User: Which surface of the DUF5615 domain-containing protein from the Patescibacteria group does this antibody Fv cover?

Target: MKFIADENLGIRVPKYLKSLGFDIVAVKEIAQGRLDADILDIANKEQRILITLDKDFGELVFKQKLIHSGVILLRLKDESVENKEKVLLRELKSKKKFENKFTVISDPKKGRITSQ

Starting Fv: VH: QVQLVQSGAEVKKPGSSVKVSCKASGGTLSNDAIGWVRQAPGQGLEWVGSVFLLFDTANYARKFQGRVTITADKSSNIAYMELTSLRFEDTAVYYCARMLSLLFRVDEDGDDDLEDVWGQGTTVTVSS VL: QSALTQPPSASGSPGQSVTISCTGTYNDGVELDDVSWYQQHAGKVPKLMIFEDSERPSGVPDRFSGSKSGNTASLTVSGLQAEDEADYYCSSYNRRDLTLVFGGGTKLTVL

In silico complex, binder last:
Amino acid sequence: MKFIADENLGIRVPKYLKSLGFDIVAVKEIAQGRLDADILDIANKEQRILITLDKDFGELVFKQKLIHSGVILLRLKDESVENKEKVLLRELKSKKKFENKFTVISDPKKGRITSQ
Amino acid sequence: QVQLVQSGAEVKKPGSSVKVSCKASGGTLSNDAIGWVRQAPGQGLEWVGSVFLLFDTANYARKFQGRVTITADKSSNIAYMELTSLRFEDTAVYYCARMLSLLFRVDEDGDDDLEDVWGQGTTVTVSS
Amino acid sequence: QSALTQPPSASGSPGQSVTISCTGTYNDGVELDDVSWYQQHAGKVPKLMIFEDSERPSGVPDRFSGSKSGNTASLTVSGLQAEDEADYYCSSYNRRDLTLVFGGGTKLTVL
């Protein structure tokens, strides 16, 4: 699987994942300041799965029906670099397939308090 | 576990409208997609449409465009399907479902929603 | 509405394997995309058995398997048991136009 990280992921998270052998590029290094639709075009040219924090990509996909090669949308309460790295590494090392899908990674629906 | 509980059976006349509700319990719908699927007596499954609550958008099967409105109220955890200009052939059981095929979801702890959740169904009978 | 073709029936004896096919119809790019399979017992709600062509949801036994080759998907039920007698539906989700279509269904009888 090949990935592209949106600007809102910063540089540290994609650099970490790349150091672990993932094929990932950062928009900040190749296309700084581009519109969201242009980022999807860049992703599609290389069949890259977009990783983003920006739910406006959901509007582009579900309302405007723009073509994509996969989107991972992070909706985390803890947006620290450490948490993003932990969550992404776990999911990208899983058996899950992310190509051509829109995937939402979010906090637990009810939290864990009632089960502890 | 999230459960989907639907409103009760309806008997309607041709040309009227029906609004079926689908309430989630044991969780919230705010990041979910809810699909609506119907089944006429002795027939197969037919997709009517879906709503994506996170993105405030709905999609409809072409057959139903112009007659169906699918909405959701995130604060009450209720999704709705309204079908207008009812015809005899609209007689069916109407299901709401959280379907994996519509939106893939994973939580922060790595738990995923690797199962569908289906409501019990709502029988709508259209008769004169 | 049935853009997906399934045989109307299938049968097998306990312990045997049965395969149910699902074929897309070519109509301006209508190909199988994300294929799912649903089981429905009489009077019950549908249950997801396979998603993403071949993945099993939690709690579905591994004797249910899915595959896709070209424009044909298959559900194989091995080690048939009496409780497998049900209607089975394939579905395809088209990611370009965001539409979902079902096959016409297959009634599986366990002899």

Model: It covers a helical patch around Phe62, the strand from Lys101 to Ser106, and nearby lysine-rich loops. Numbering is sequential along each chain, and residues not marked heavy or light are the target's. All structures and binding outcomes here are computed, not measured.

User: Rate heavy F52Y/R98F with light D97S as positive, negative or null for affinity.

Model: Strongly positive, by prediction, so this becomes the template. Heavy Phe98 packs against Lys109, replacing an arginine whose charge probably repels it, and heavy Val2 and Thr28 gain contacts with that loop. Heavy Tyr52 keeps the contact with Phe62, while light 97 still only grazes Lys65. No single mutation can take the credit.

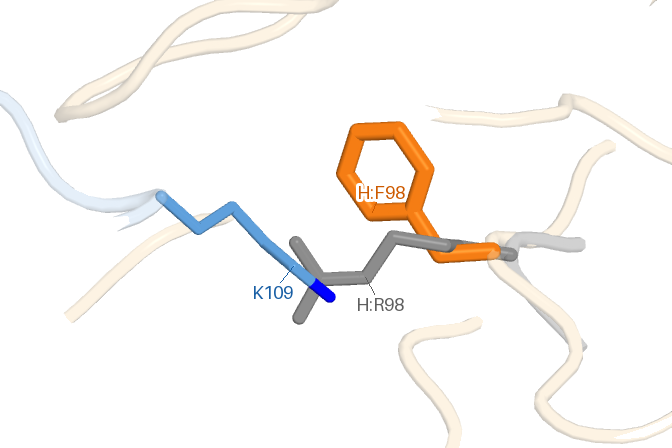
Heavy R98F beside Lys109, with the old side chain gray, the new one orange and target residues blue. In every panel, a dashed line is a polar contact in that particular model; the text follows the consensus of the predictions, so the two can differ.

User: Any binding penalty from heavy G27L/D32P with light S97Y?

Model: None predicted, and no bonus either, so the template stays. Proline removes heavy Asp32's salt bridge to Lys109, while heavy Leu27 and light Tyr97 hardly reach the target. The binder shifts, and new hydrogen bonds to Lys109 and Lys65 may compensate.

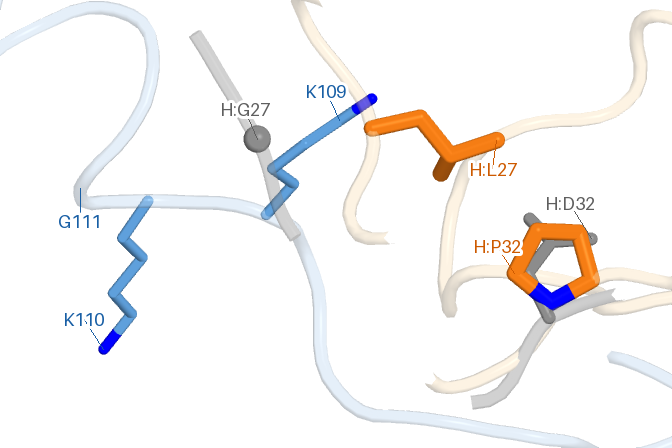
Heavy G27L/D32P with Lys109, Lys110 and Gly111.

User: How does heavy G110D alter the interaction?

Model: The modelled interaction is diminished. The glycine skims Arg90 and Glu91; the aspartate only brushes Arg90, forming no salt bridge. Contacts with Lys109 and Lys110 disappear elsewhere, perhaps because the loop needs glycine's flexibility.

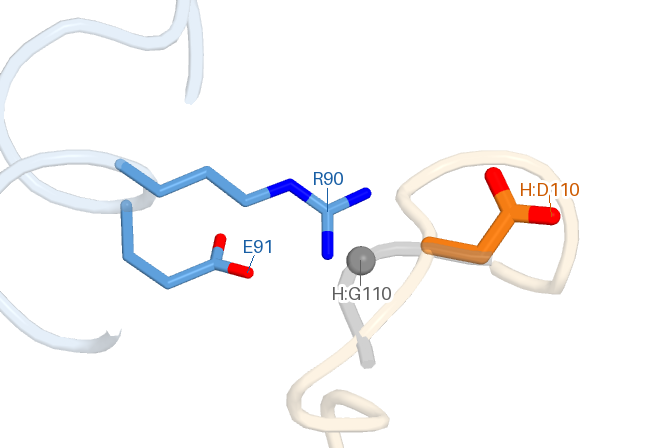
Heavy G110D near Arg90 and Glu91.

User: Does heavy F55I hurt or help binding?

Model: It hurts badly in the prediction. The phenylalanine lies against Lys55, Gly58, Phe62, Leu73 and Phe102. Isoleucine keeps Gly58 and Phe62 and adds Glu59, but loses the rest. A shorter, branched side chain apparently cannot fill this largely hydrophobic pocket.

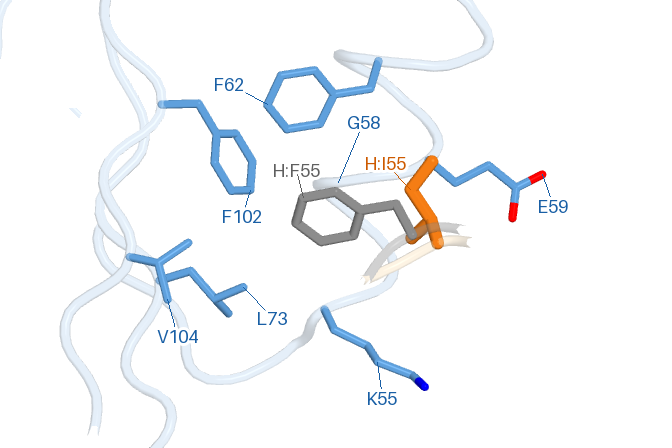
Heavy F55I among Lys55, Gly58, Phe62, Leu73 and Phe102.

User: Is the candidate with heavy G27F/Y52F and light L98F a weaker or stronger partner?

Model: Much weaker, the model suggests. Light Phe98 trades Lys65 for Val61, and both it and heavy Phe52 still touch Phe62. Heavy Phe27 reaches Lys109, but the binder moves and heavy Val2 and Thr28 lose that loop. The added bulk may be responsible, though no mutation is isolated.

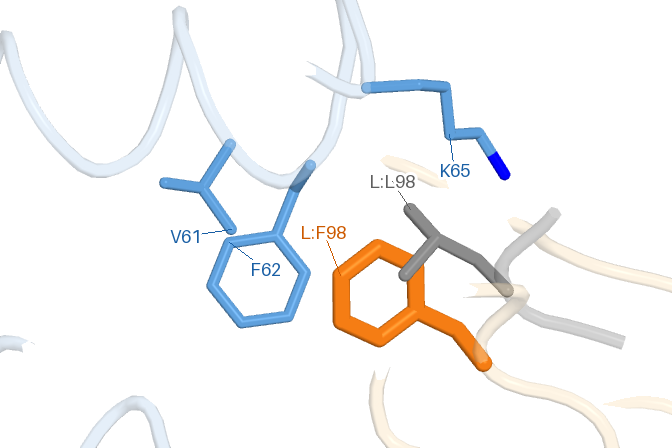
Light L98F with Val61, Phe62 and Lys65.

User: If the template acquires heavy D107Y, which way does binding move?

Model: Upward, by prediction, and the mutation is kept. The aspartate contacts Pro108 and the backbone of Lys109. In a shifted pose, the tyrosine lies against Lys96 and Thr103, its backbone hydrogen-bonding to Val104 and Ser106. Heavy Leu103 also pairs with Phe102. The ring probably helps settle CDR-H3 along the strand in a new register.

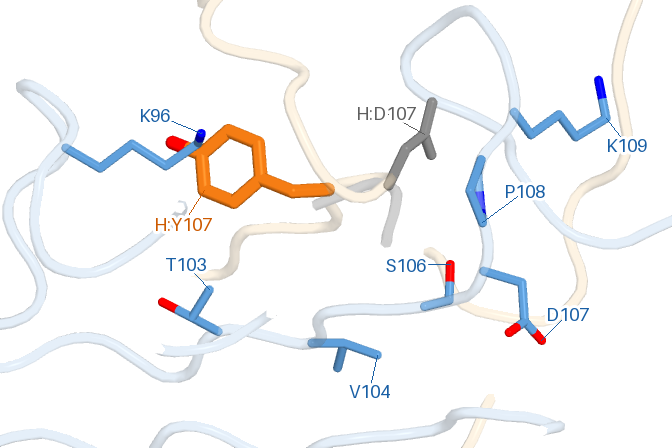
Heavy D107Y with Lys96, Thr103, Val104, Ser106, Pro108 and Lys109.

User: How would you rate heavy R105Y/Y107E/D109P for affinity?

Model: Strongly negative, as computed. All three original residues form backbone hydrogen bonds with the strand, and their replacements barely reach the target as the binder shifts. Proline has no amide hydrogen to donate and also removes the salt bridge to Arg90. Lost strand pairing is the likely cause.

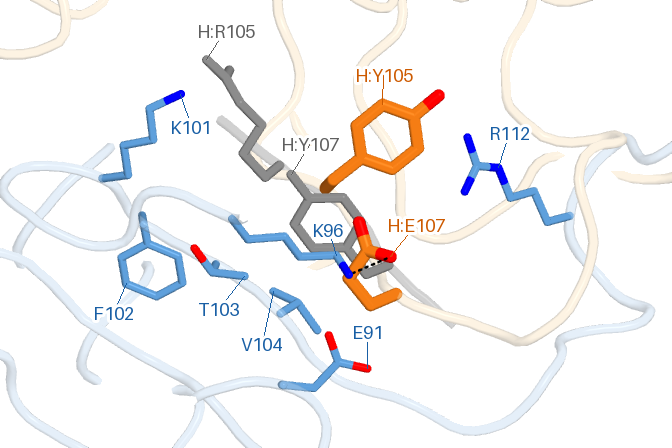
Heavy R105Y/Y107E with Lys96, Lys101, Phe102, Thr103 and Val104.

User: Is there a penalty for heavy T57Y/L103N/F104W?

Model: Yes, one is predicted. Heavy Tyr57 and Asn103 add hydrogen bonds to the backbones of Phe62 and Asn100, and heavy Trp104 retains Phe62, Phe102 and Val104. However, heavy Leu54 loses Val104 and heavy Phe55 loses Leu73, so larger rings may crowd their neighbours.

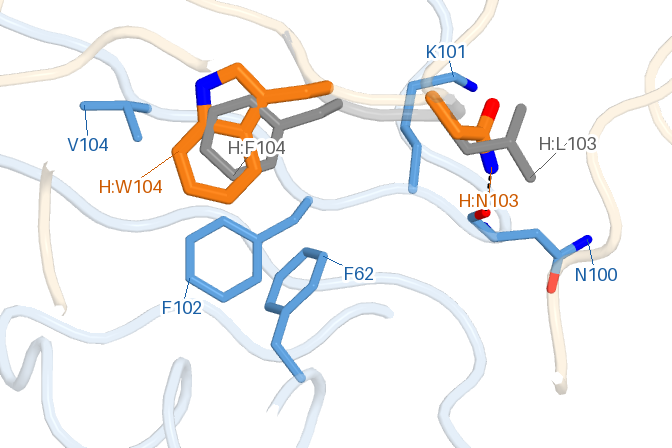
Heavy L103N/F104W with Phe62, Asn100, Lys101, Phe102 and Val104.

User: State how heavy L54Q/R105Y/D109E changes the interaction.

Model: It is greatly diminished in the model. Heavy Gln54 gives up leucine's packing on Arg75 and Val104. Heavy Glu109 keeps the Arg90 salt bridge but loses the backbone bond to Ser106. As the binder shifts, heavy Tyr105 merely rests on Val104, without arginine's strand pairing. Both candidates carrying R105Y fare badly, which casts suspicion on it without isolating it.

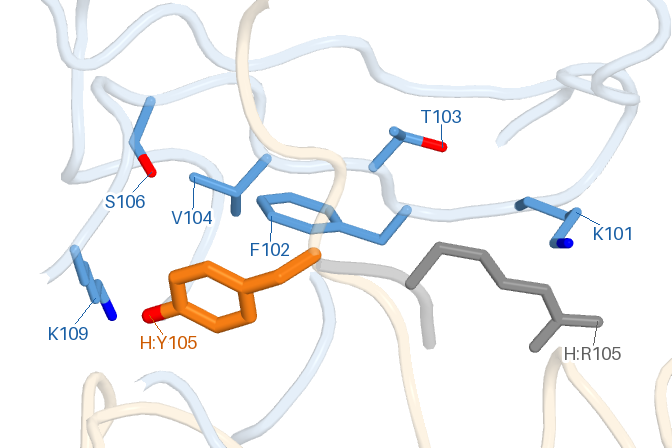
Heavy R105Y with Lys101, Phe102, Thr103 and Val104.

User: Say whether heavy F98Q/L100P/D112E hurts or helps.

Model: It is expected to hurt. Heavy 98 and 100 have no stable target contact before or after, and heavy Glu112 preserves the Lys96 salt bridge. Heavy Arg105 loses its packing on Lys101 and Thr103, so an indirect change in loop shape is plausible.

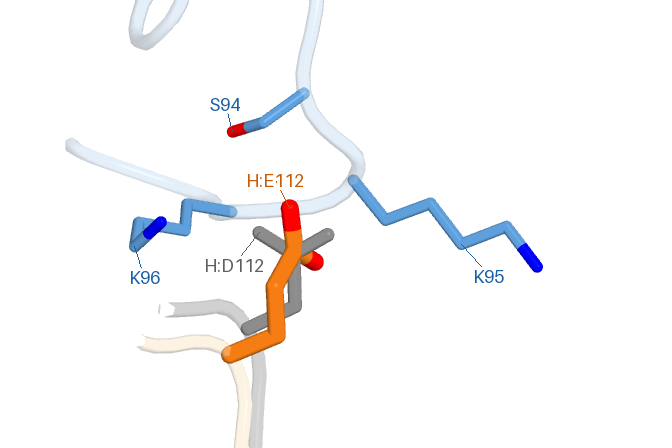
Heavy D112E near Ser94, Lys95 and Lys96.

User: Does heavy L54M/V106L/D109W make a weaker or stronger partner?

Model: Neither, by prediction, so it is not adopted. Heavy Met54 loses Lys55 and Arg75, while heavy Leu106 packs more closely on Val104. Heavy Trp109 exchanges the Arg90 salt bridge for broad packing, including Val87, Pro108 and Ile113, and stays paired with Ser106. Heavy Asp112 picks up Arg90, so gains and losses may cancel.

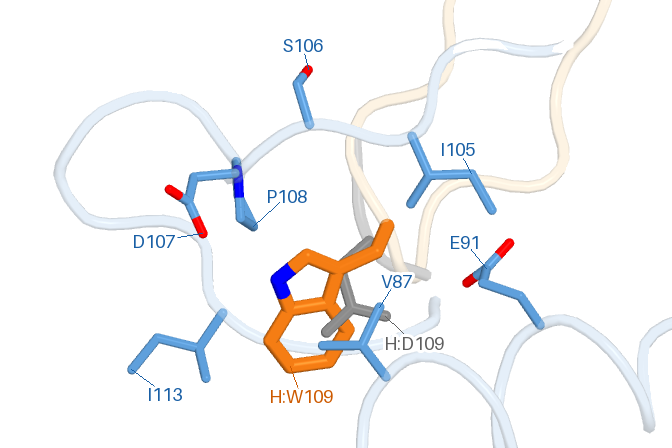
Heavy D109W with Val87, Glu91, Ser106, Pro108 and Ile113.

User: Suppose the template gains heavy G27L/E108D/E115Q. Where does binding go?

Model: Probably nowhere; the prediction is flat and the template stays. Heavy 27 and 115 remain off the interface. The shorter heavy Asp108 loses its hold on Asp107, Pro108 and Lys109, and bonds to Ser106 and Lys96 vanish nearby. The contacts don't explain why this costs so little.

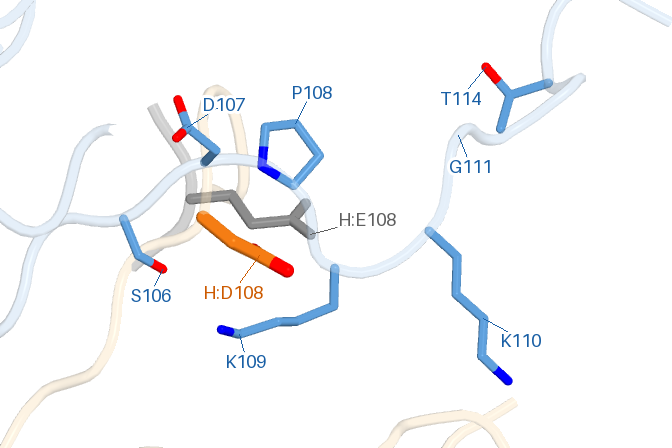
Heavy E108D with Ser106, Asp107, Pro108 and Lys109.

User: Is heavy Y107E alone positive, negative or null?

Model: Negative, as modelled. Glutamate keeps the backbone pairing and the contacts with Lys96 and Thr103, even adding a salt bridge to Lys96. But it brings negative charge close to Glu91, and light Glu52 loses its packing on Lys101. A neutral ring seems to suit this mixed-charge spot better.

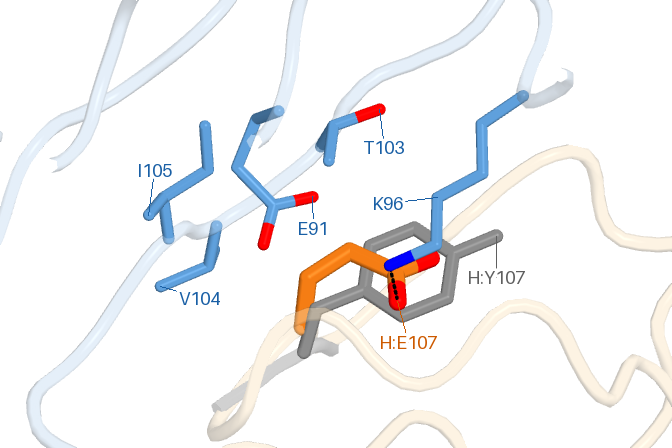
Heavy Y107E with Glu91, Lys96, Thr103 and Val104.

User: Any penalty from heavy F98R with light D33N/S97D?

Model: None; a bonus is predicted, and this becomes the template. Heavy 98 and light 97 regain their starting residues. Heavy 98 no longer contacts Lys109, so the earlier repulsion seems not to apply. Light 33 stays off the target and light 97 only grazes Lys65. The gains look indirect: heavy Asp111 forms a salt bridge with Arg112, and light Arg95 bonds to the His68 backbone.

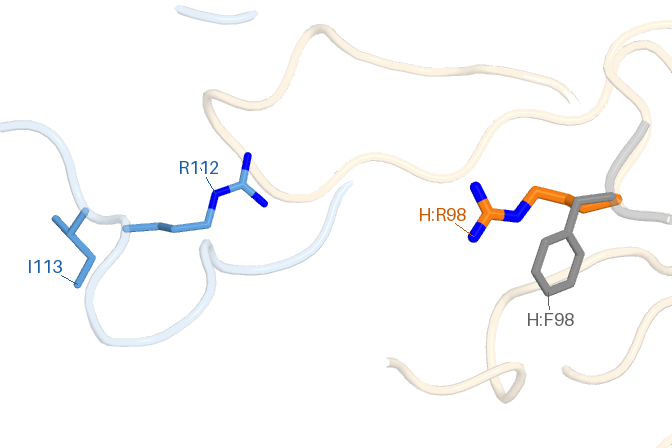
Heavy F98R with Arg112 and Ile113.

User: What do heavy T57W/N59Q and light D97W do to the interaction?

Model: They leave its predicted strength about the same and are not kept. Heavy Trp57 adds Lys63 to its Phe62 contact, but heavy Gln59 loses the hydrogen bond to Lys65, which light Trp97 scarcely reaches. Heavy Phe55 also loses Leu73, possibly offsetting the extra packing.

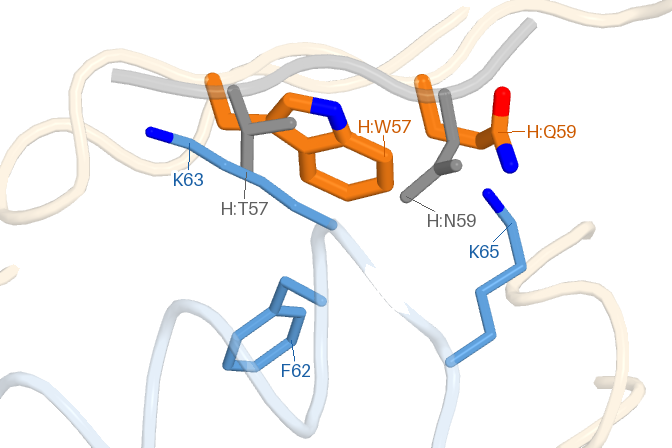
Heavy T57W/N59Q with Phe62, Lys63 and Lys65.

User: Which design comes out best overall?

Model: The one carrying heavy F52Y/D107Y and light D33N. It is predicted to bind far better than the start, with a confidently modelled interface.

Sequence: VH: QVQLVQSGAEVKKPGSSVKVSCKASGGTLSNDAIGWVRQAPGQGLEWVGSVYLLFDTANYARKFQGRVTITADKSSNIAYMELTSLRFEDTAVYYCARMLSLLFRVYEDGDDDLEDVWGQGTTVTVSS VL: QSALTQPPSASGSPGQSVTISCTGTYNDGVELNDVSWYQQHAGKVPKLMIFEDSERPSGVPDRFSGSKSGNTASLTVSGLQAEDEADYYCSSYNRRDLTLVFGGGTKLTVL

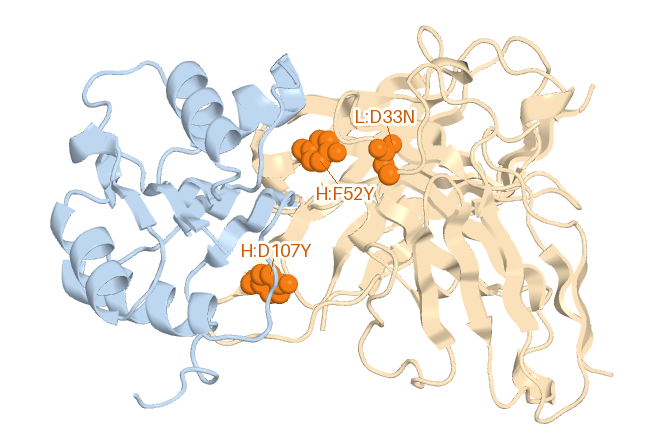
The whole final complex, with the target pale blue, the binder pale orange and side chains that differ from the start as orange spheres.

User: What does this target want from a binder?

Model: The predictions favor hydrophobic packing around Phe62 and backbone pairing along the exposed strand. Heavy Phe55 fills the pocket by Leu73 and Phe102, supported by heavy Tyr52, Leu54 and Phe104 and light Leu98. Heavy Leu103, Arg105, Tyr107 and Asp109 pair with the strand, and tyrosine outperforms both acids tried at heavy 107.

At the rim, acidic heavy residues 108, 109, 111 and 112 meet Arg90, Lys96 and Arg112, while light Glu52 meets Lys101, though some of these bonds appear expendable. The predictions argue against swapping the heavy 55 ring for isoleucine, replacing heavy Gly110 with aspartate, or disrupting the strand pairing. Combinations that add bulk around Phe62 bring no predicted gain.